Mutations in a minibinder against a Bacillota DNA-packaging protein

The target was a DNA-packaging protein from Bacillota, possibly a single domain of it.

Target sequence: MIGLNELKLALRIDTSDDDPLLNIFMGTASDYVKGAIGDRIPDFYDNNFKFDTAVILLTDHYYKTRSATDETDLKKVPFGVTTLILQMKGDYLYALQQSSADSAT

Starting binder sequence: SNFKEMFKQMVKTVIDLVDNMPISEETREKAKKALEELLEDEENFSVEELRKVLETVHDDLQQ

Backbone model:
């Protein structure tokens, strides 16, 4: 998973004032994405560019809207994140099926 | 250099995403061109640039 320094570079943040908040947002984004996909494959999210991209995009959304008074913006999942989750869900279900098939043979 | 490699992989991930979407060929080519130009300009690596491209793709899907 992406580290805080790489996240800050990607979001063009050059101070440390929001580091605790950014860590919370990254953790929240990570939990949301994993929750939408699954947790039965221990290494599925390791070295996974789709996962990293989804987490960064969602963290950016949380950070951009952190002072928003419109709760709709806060609950909104960006389009790119939704699409990446769908692709990863497909990858995930395929990986589960391949694990079962290998055991059956 | 670790950031730049990571961000290049993210851009390539988004290019693959755009290739597989049911969008017009015009929008697909515009989005891919913008992402390829971003890859060549490391000083403009930012999530905002990725978001801009994804928004134009999203607008096409809603047409």
């Amino acid at each position: 998973m992406i580290g805080l320094n790489e996240l800050k570079l990607a979001l063009r943040i050059d101070t440390s004032d929001d580091d605790p908040l950014l860590n919370i947002f990254m953790g929240t984004a990570s939990d949301y994405v994993k929750g939408a996909i699954g947790d039965r494959i221990p290494d599925f999210y390791d070295n996974n560019f789709k996962f990293d991209t989804a987490v960064i995009l969602l963290t950016d959304h949380y950070y951009k809207t952190r002072s928003a008074t419109d709760e709709t913006d806060l609950k909104k999942v960006p389009f790119g994140v939704t699409t990446l989750i769908l692709q990863m869900k497909g990858d995930y279900l395929y990986a589960l099926q391949q694990s079962s098939a290998d055991s059956a043979t | 250099s670790n950031f730049k490699e990571m961000f290049k992989q993210m851009v390539k991930t988004v290019i693959d995403l755009v290739d597989n979407m049911p969008i017009s060929e015009e929008t697909r080519e515009k989005a891919k061109k913008a992402l390829e130009e971003l890859l060549e300009d490391e000083e403009n690596f930012s999530v905002e640039e990725l978001r801009k491209v994804l928004e134009t793709v999203h607008d096409d899907l809603q047409q």

All structures and binding effects described here were predicted by computation, and none was measured in the laboratory.

The first variant combined T13V in binder helix 1 with H58E in helix 3, and predicted affinity rose. T13 had rested against target K50, whereas valine also reached target F49 and T53. Replacing a hydroxyl with a methyl group plausibly suited this partly nonpolar patch, although the two mutations were not tested separately. E58 lay against target F79, as histidine had. Both mutations were carried forward.

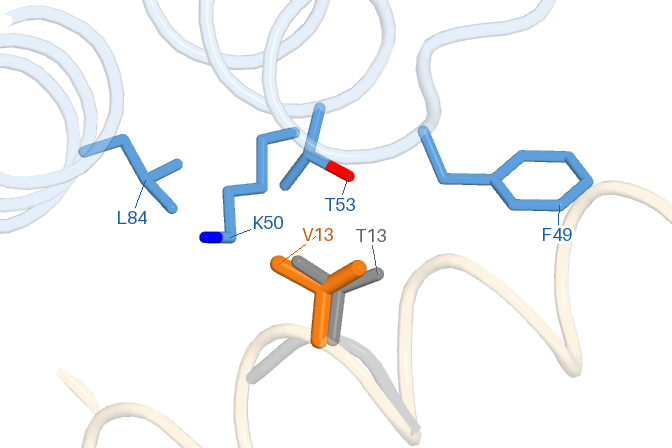
T13V beside target F49, K50, T53 and L84, with the old side chain in gray, the new one in orange and target residues in blue. Dashes in these pictures mark polar contacts in a single prediction; the description keeps to bonds found in a majority of the models.

With F3H in helix 1 and F45G in the loop before helix 3, the modelled interaction became much weaker. Binder F3 had covered target L9 and A10, but the more polar histidine kept only L9. G45 preserved the backbone hydrogen bond to target R12, so lost nonpolar contact or a more flexible loop may have been responsible.

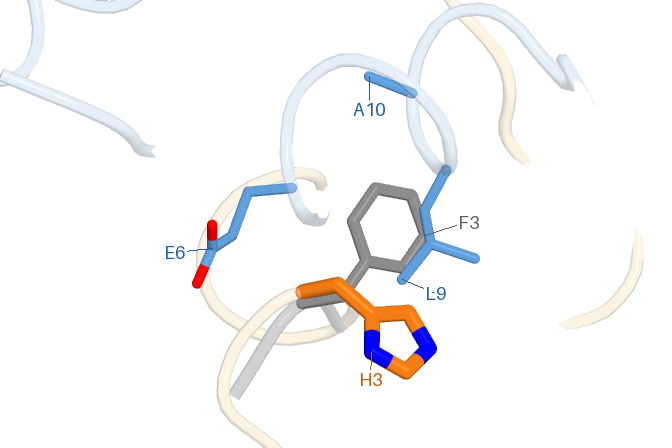
F3H with target E6, L9 and A10.

F45W and V47L, the latter at the start of helix 3, were disfavored by the calculation. Tryptophan barely reached target R12, and the backbone hydrogen bond made by F45 disappeared. Leucine retained the backbone bond from V47 to target A10 and its packing against target A10, L11, I56 and D60. The larger side chains thus gained no new partners.

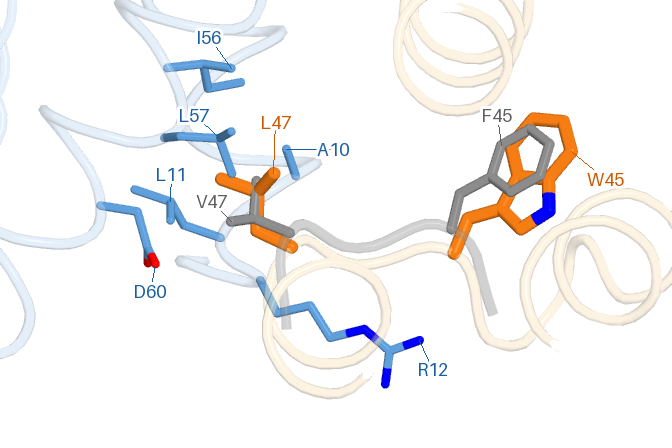
V47L and F45W with target A10, L11, R12, I56, L57 and D60.

Predicted affinity fell when M10S in helix 1 was paired with L54T in helix 3. Binder M10 had lain against target T53 and I56, and L54 against target L57 and G80. The binder now sat differently, with S10 on target L86 and T54 hydrogen-bonded to target K89. Small polar residues probably could not hold the original hydrophobic face in place.

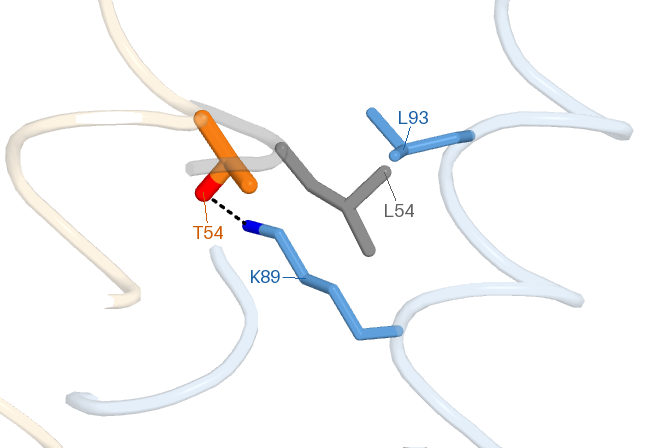
L54T near target K89 and L93, with the old binder superimposed on the new pose.

The next variant carried L17V in helix 1 and E48D in helix 3, and the modelled interaction grew stronger. Valine kept the contacts of leucine with target T83 and L84. Binder E48 had only grazed target K64, but the shorter aspartate formed a salt bridge with it, despite lying near the like-charged target D60. Binder V47 also gained target L57, and L54 gained target F79. The salt bridge and fuller packing could both have contributed. This variant became the best design so far.

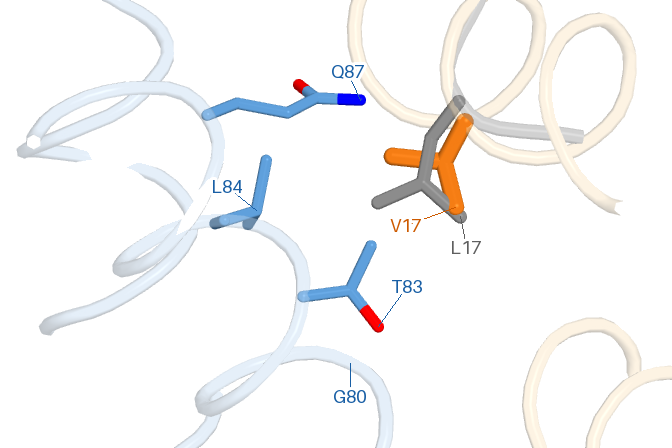
L17V with target G80, T83, L84 and Q87.

F3A together with V47A lowered predicted affinity sharply. Binder A3 touched target L9 but no longer A10. Binder A47 kept its backbone hydrogen bond and its contact with target D60, yet lost its packing on target A10, L11, I56 and L57. The alanines were presumably too small to cover these hydrophobic surfaces.

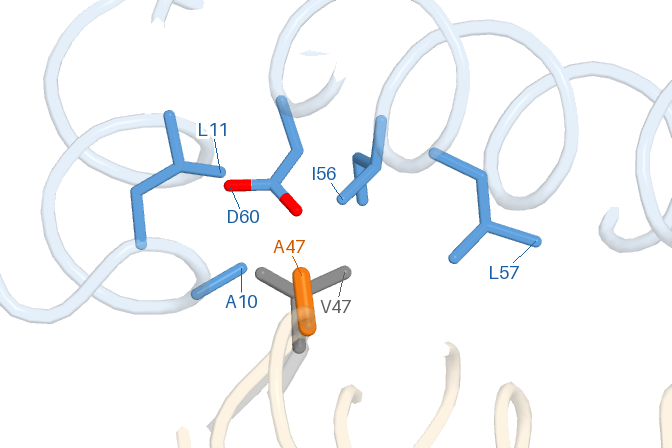
V47A with target A10, L11, I56, L57 and D60.

The calculation strongly disfavored N2V with F3E, both at the start of helix 1. Binder N2 had only brushed target E6, and valine found no stable partner. E3 kept target L9 but lost A10, and binder M6 and M10 slipped off target I2 and T53, respectively. A carboxylate was probably ill suited to a nonpolar patch beside the acidic target E6.

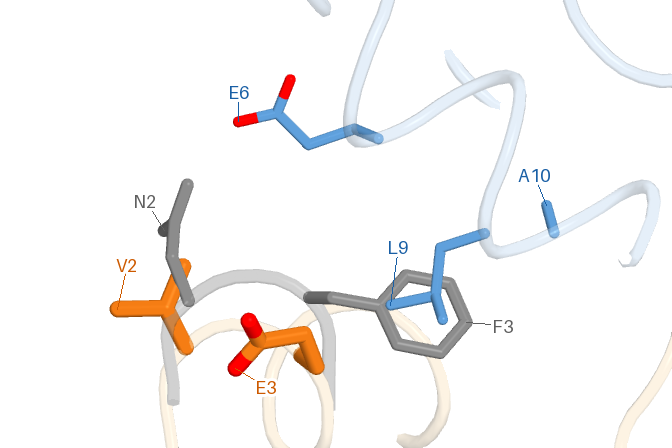
F3E and N2V with target E6, L9 and A10.

A large drop in predicted affinity followed V13I and L61Y, the latter near the end of helix 3. Isoleucine retained target F49, K50 and T53 but lost L84, which V13 reached in the best design so far. Tyrosine stayed on target F79, as leucine had. Binder V47 lost target I56 and L57, suggesting that the added bulk disturbed the fit further away.

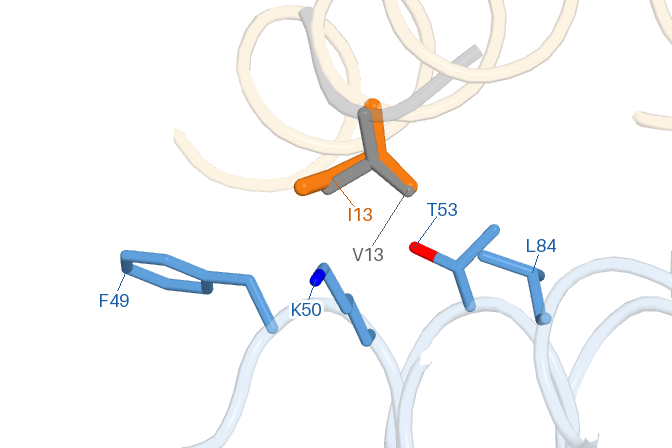
V13I with target F49, K50, T53 and L84.

L54E and E58D, both in helix 3, made the modelled interaction far weaker. No reliable binding arrangement was predicted, so new contacts could not be assigned. Binder L54 had lain against target L57, F79 and G80, with E58 also on F79. Burying a charge in place of leucine would be expected to be costly there.

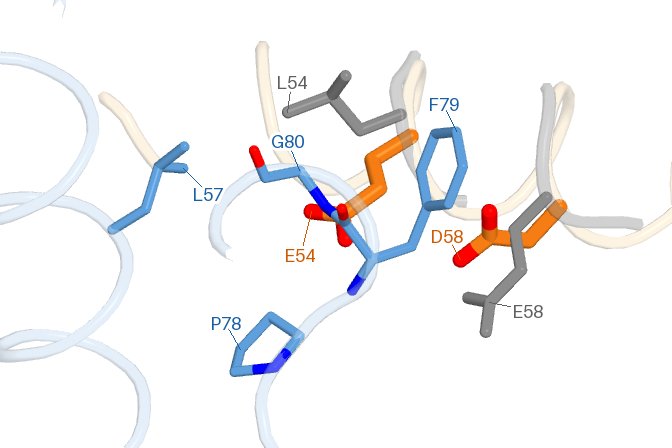
L54E and E58D with target L57, P78, F79 and G80, the variant being superimposed on the earlier design's pose.

For R51I and L54I in helix 3, predicted affinity again fell steeply. Removing binder R51 took a positive charge away from target K64, but I51 made only marginal contact with target L57, D60 and K64. I54 kept target L57 and lost F79 and G80. The branching of isoleucine near the backbone may have cost it the reach of leucine, so hydrophobicity alone seemed insufficient.

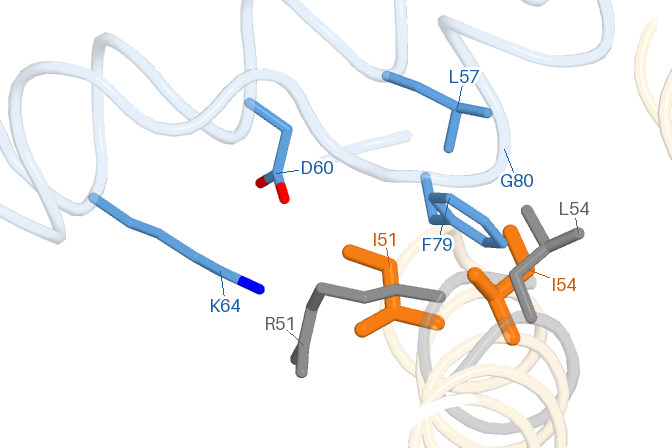
L54I and R51I with target L57, D60, K64, F79 and G80.

Q9E and V17A in helix 1 were heavily disfavored by the calculation. Binder E9 lay against target F49, as glutamine had, while A17 scarcely reached target T83 and L84, on which valine had rested. Binder V13 also lost target T53. A gap at position 17 was a likely cause, although the new charge could have contributed.

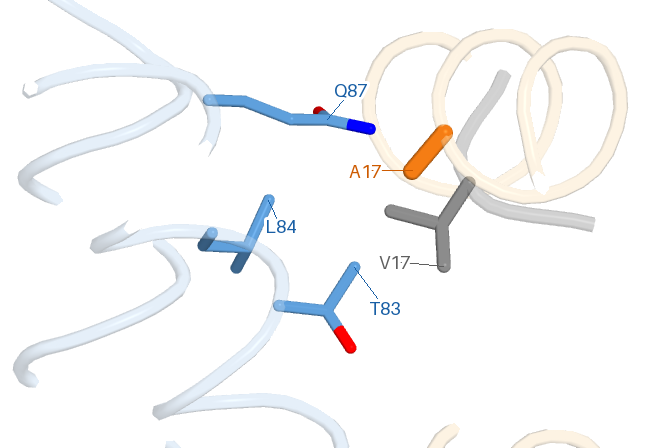
V17A with target T83, L84 and Q87.

M10A with V17L left predicted affinity about unchanged, and the variant was not adopted. The restored leucine covered target T83 and L84, as valine did. Alanine at binder position 10 kept target T53 but lost I56, which binder M6 picked up, perhaps in compensation.

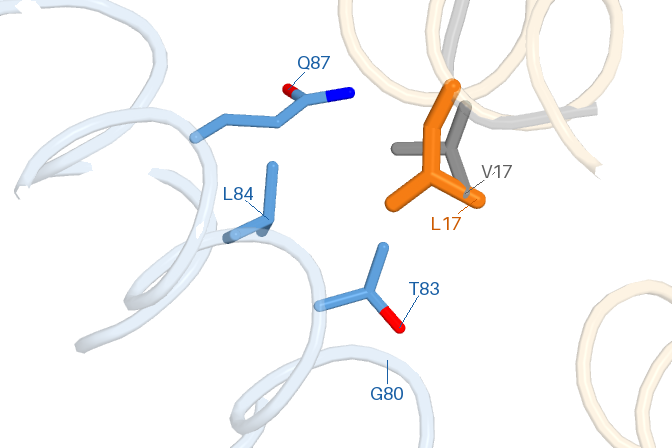
V17L with target G80, T83, L84 and Q87.

The modelled interaction weakened greatly with D16N in helix 1 and E58Q in helix 3. N16 remained at the fringe of target Q87 and Q58 stayed on target F79, while binder V47 lost target L57 and L54 lost F79. Each mutation removed a negative charge, but the local contacts did not explain so large an effect.

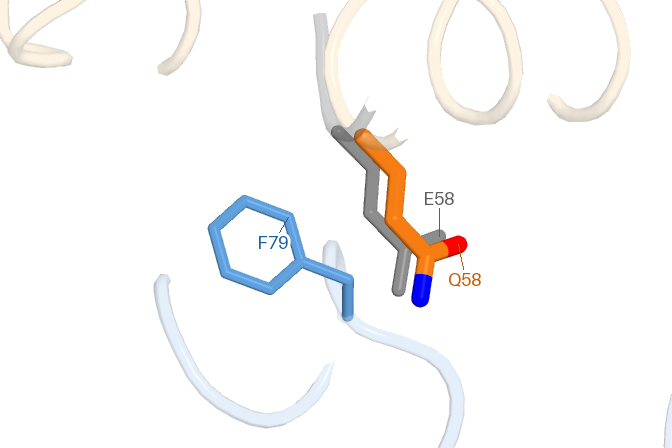
E58Q with target F79.

Combining F3L with L54A caused a large fall in predicted affinity. The complex could not be modelled with confidence. Binder F3 had covered target L9 and A10, and L54 had covered target L57, F79 and G80, so shrinking both may have loosened opposite ends of the interface at once.

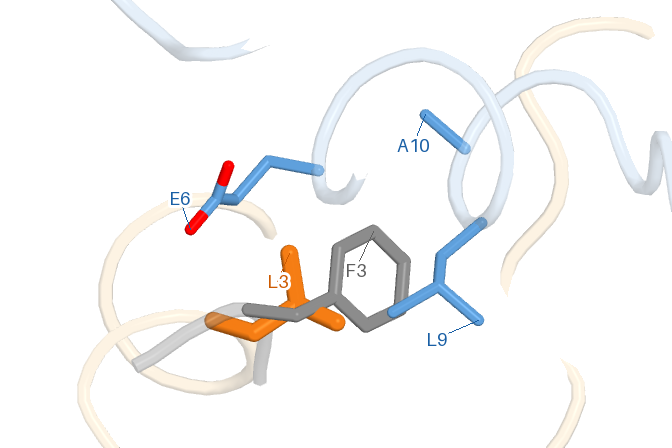
F3L with target E6, L9 and A10.

F3L paired with M6V, also in helix 1, was disfavored, though less severely. Binder L3 contacted target E6 and L9, and binder F7 took up target L9 and A10. Binder M6 had rested on target I2 and E6, whereas valine hardly reached I2 and was probably too short.

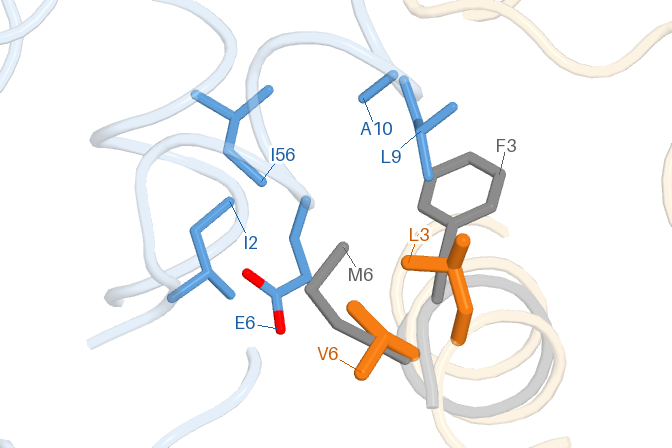
F3L and M6V with target I2, E6, L9, A10 and I56.

D16E and the loop mutation F45T weakened the modelled interaction markedly. Binder E16 stayed peripheral, near target K50 and Q87. T45 lost the backbone hydrogen bond that F45 had made to target R12, and the bond from binder E43 to R12 vanished too. Threonine may have altered the loop conformation needed to present these backbone groups.

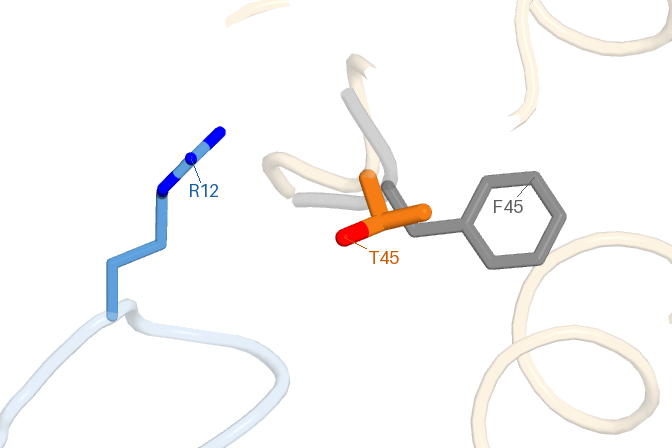
F45T with target R12.

Predicted affinity stayed about level with F3I and N20S, and neither was carried forward. Binder I3 lay against target E6 and L9, while binder F7 and F45 took over the contact with target A10. S20, at the end of helix 1, only skimmed target Q87, as asparagine had. An aromatic ring therefore appeared dispensable at position 3, with isoleucine and its neighbors covering the patch.

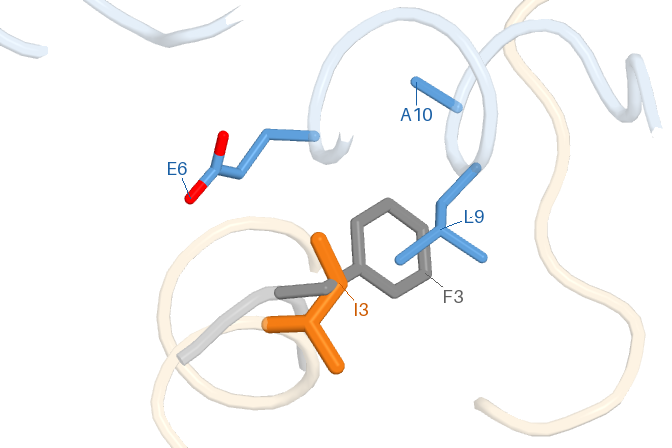
F3I with target E6, L9 and A10.

The loop mutation N44L combined with V47A was disfavored by the calculation. N44 had barely met target R12, whereas L44 made a backbone hydrogen bond to it. Binder A47 again kept its backbone bond but lost its packing on target A10, L11, I56 and L57. The new bond apparently did not make up for the lost hydrophobic contact.

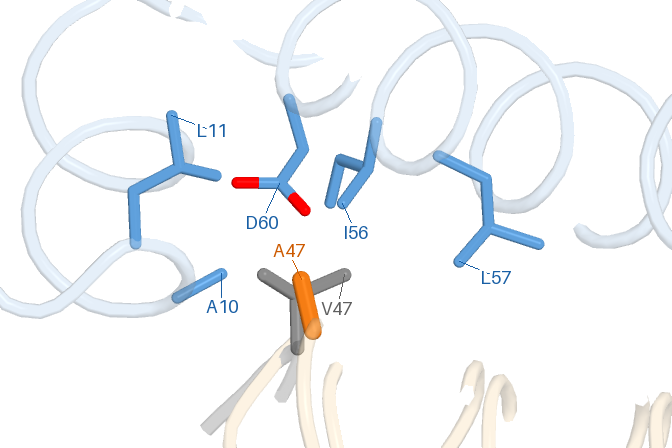
V47A with target A10, L11, I56, L57 and D60.

The best design overall carried T13V, L17V, E48D and H58E. Its predicted affinity was far above that of the starting binder, and its interface was modelled with confidence.

Final binder sequence: SNFKEMFKQMVKVVIDVVDNMPISEETREKAKKALEELLEDEENFSVDELRKVLETVEDDLQQ

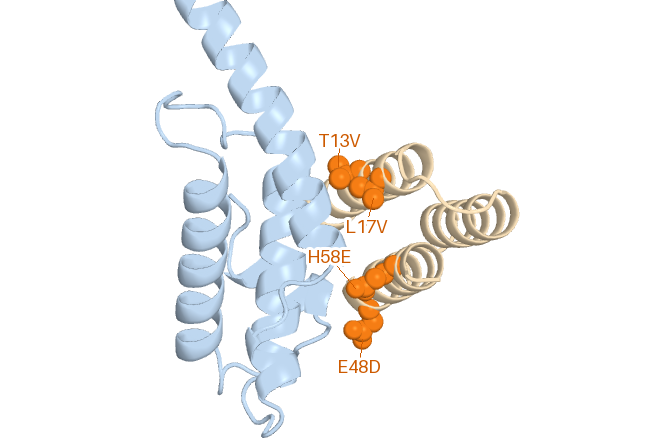
The final complex, with the target in pale blue, the binder in pale orange and side chains that differ from the start as orange spheres.

The predictions favored a closely fitted hydrophobic face on binder helices 1 and 3, although pairing of the mutations left individual contributions uncertain. In helix 3, they favored V47 on target A10, L11, I56 and L57, and L54 on target L57, F79 and G80. In helix 1, they favored phenylalanine or isoleucine at position 3 near target L9, a long M6 reaching target I2, a compact V13 by target F49, K50 and T53, and valine or leucine at position 17 on target T83 and L84. Position 10 tolerated alanine alongside L17. Around this face, the preferred design had loop backbone hydrogen bonds to target R12, a salt bridge from D48 to target K64, and acidic residues at positions 16 and 58. The calculations argued against alanine at binder positions 3, 17, 47 and 54, polar or charged residues at 3 and 54, isoleucine at 54, added bulk at 13, 47 and 61, and replacement of F45 with glycine, threonine or tryptophan.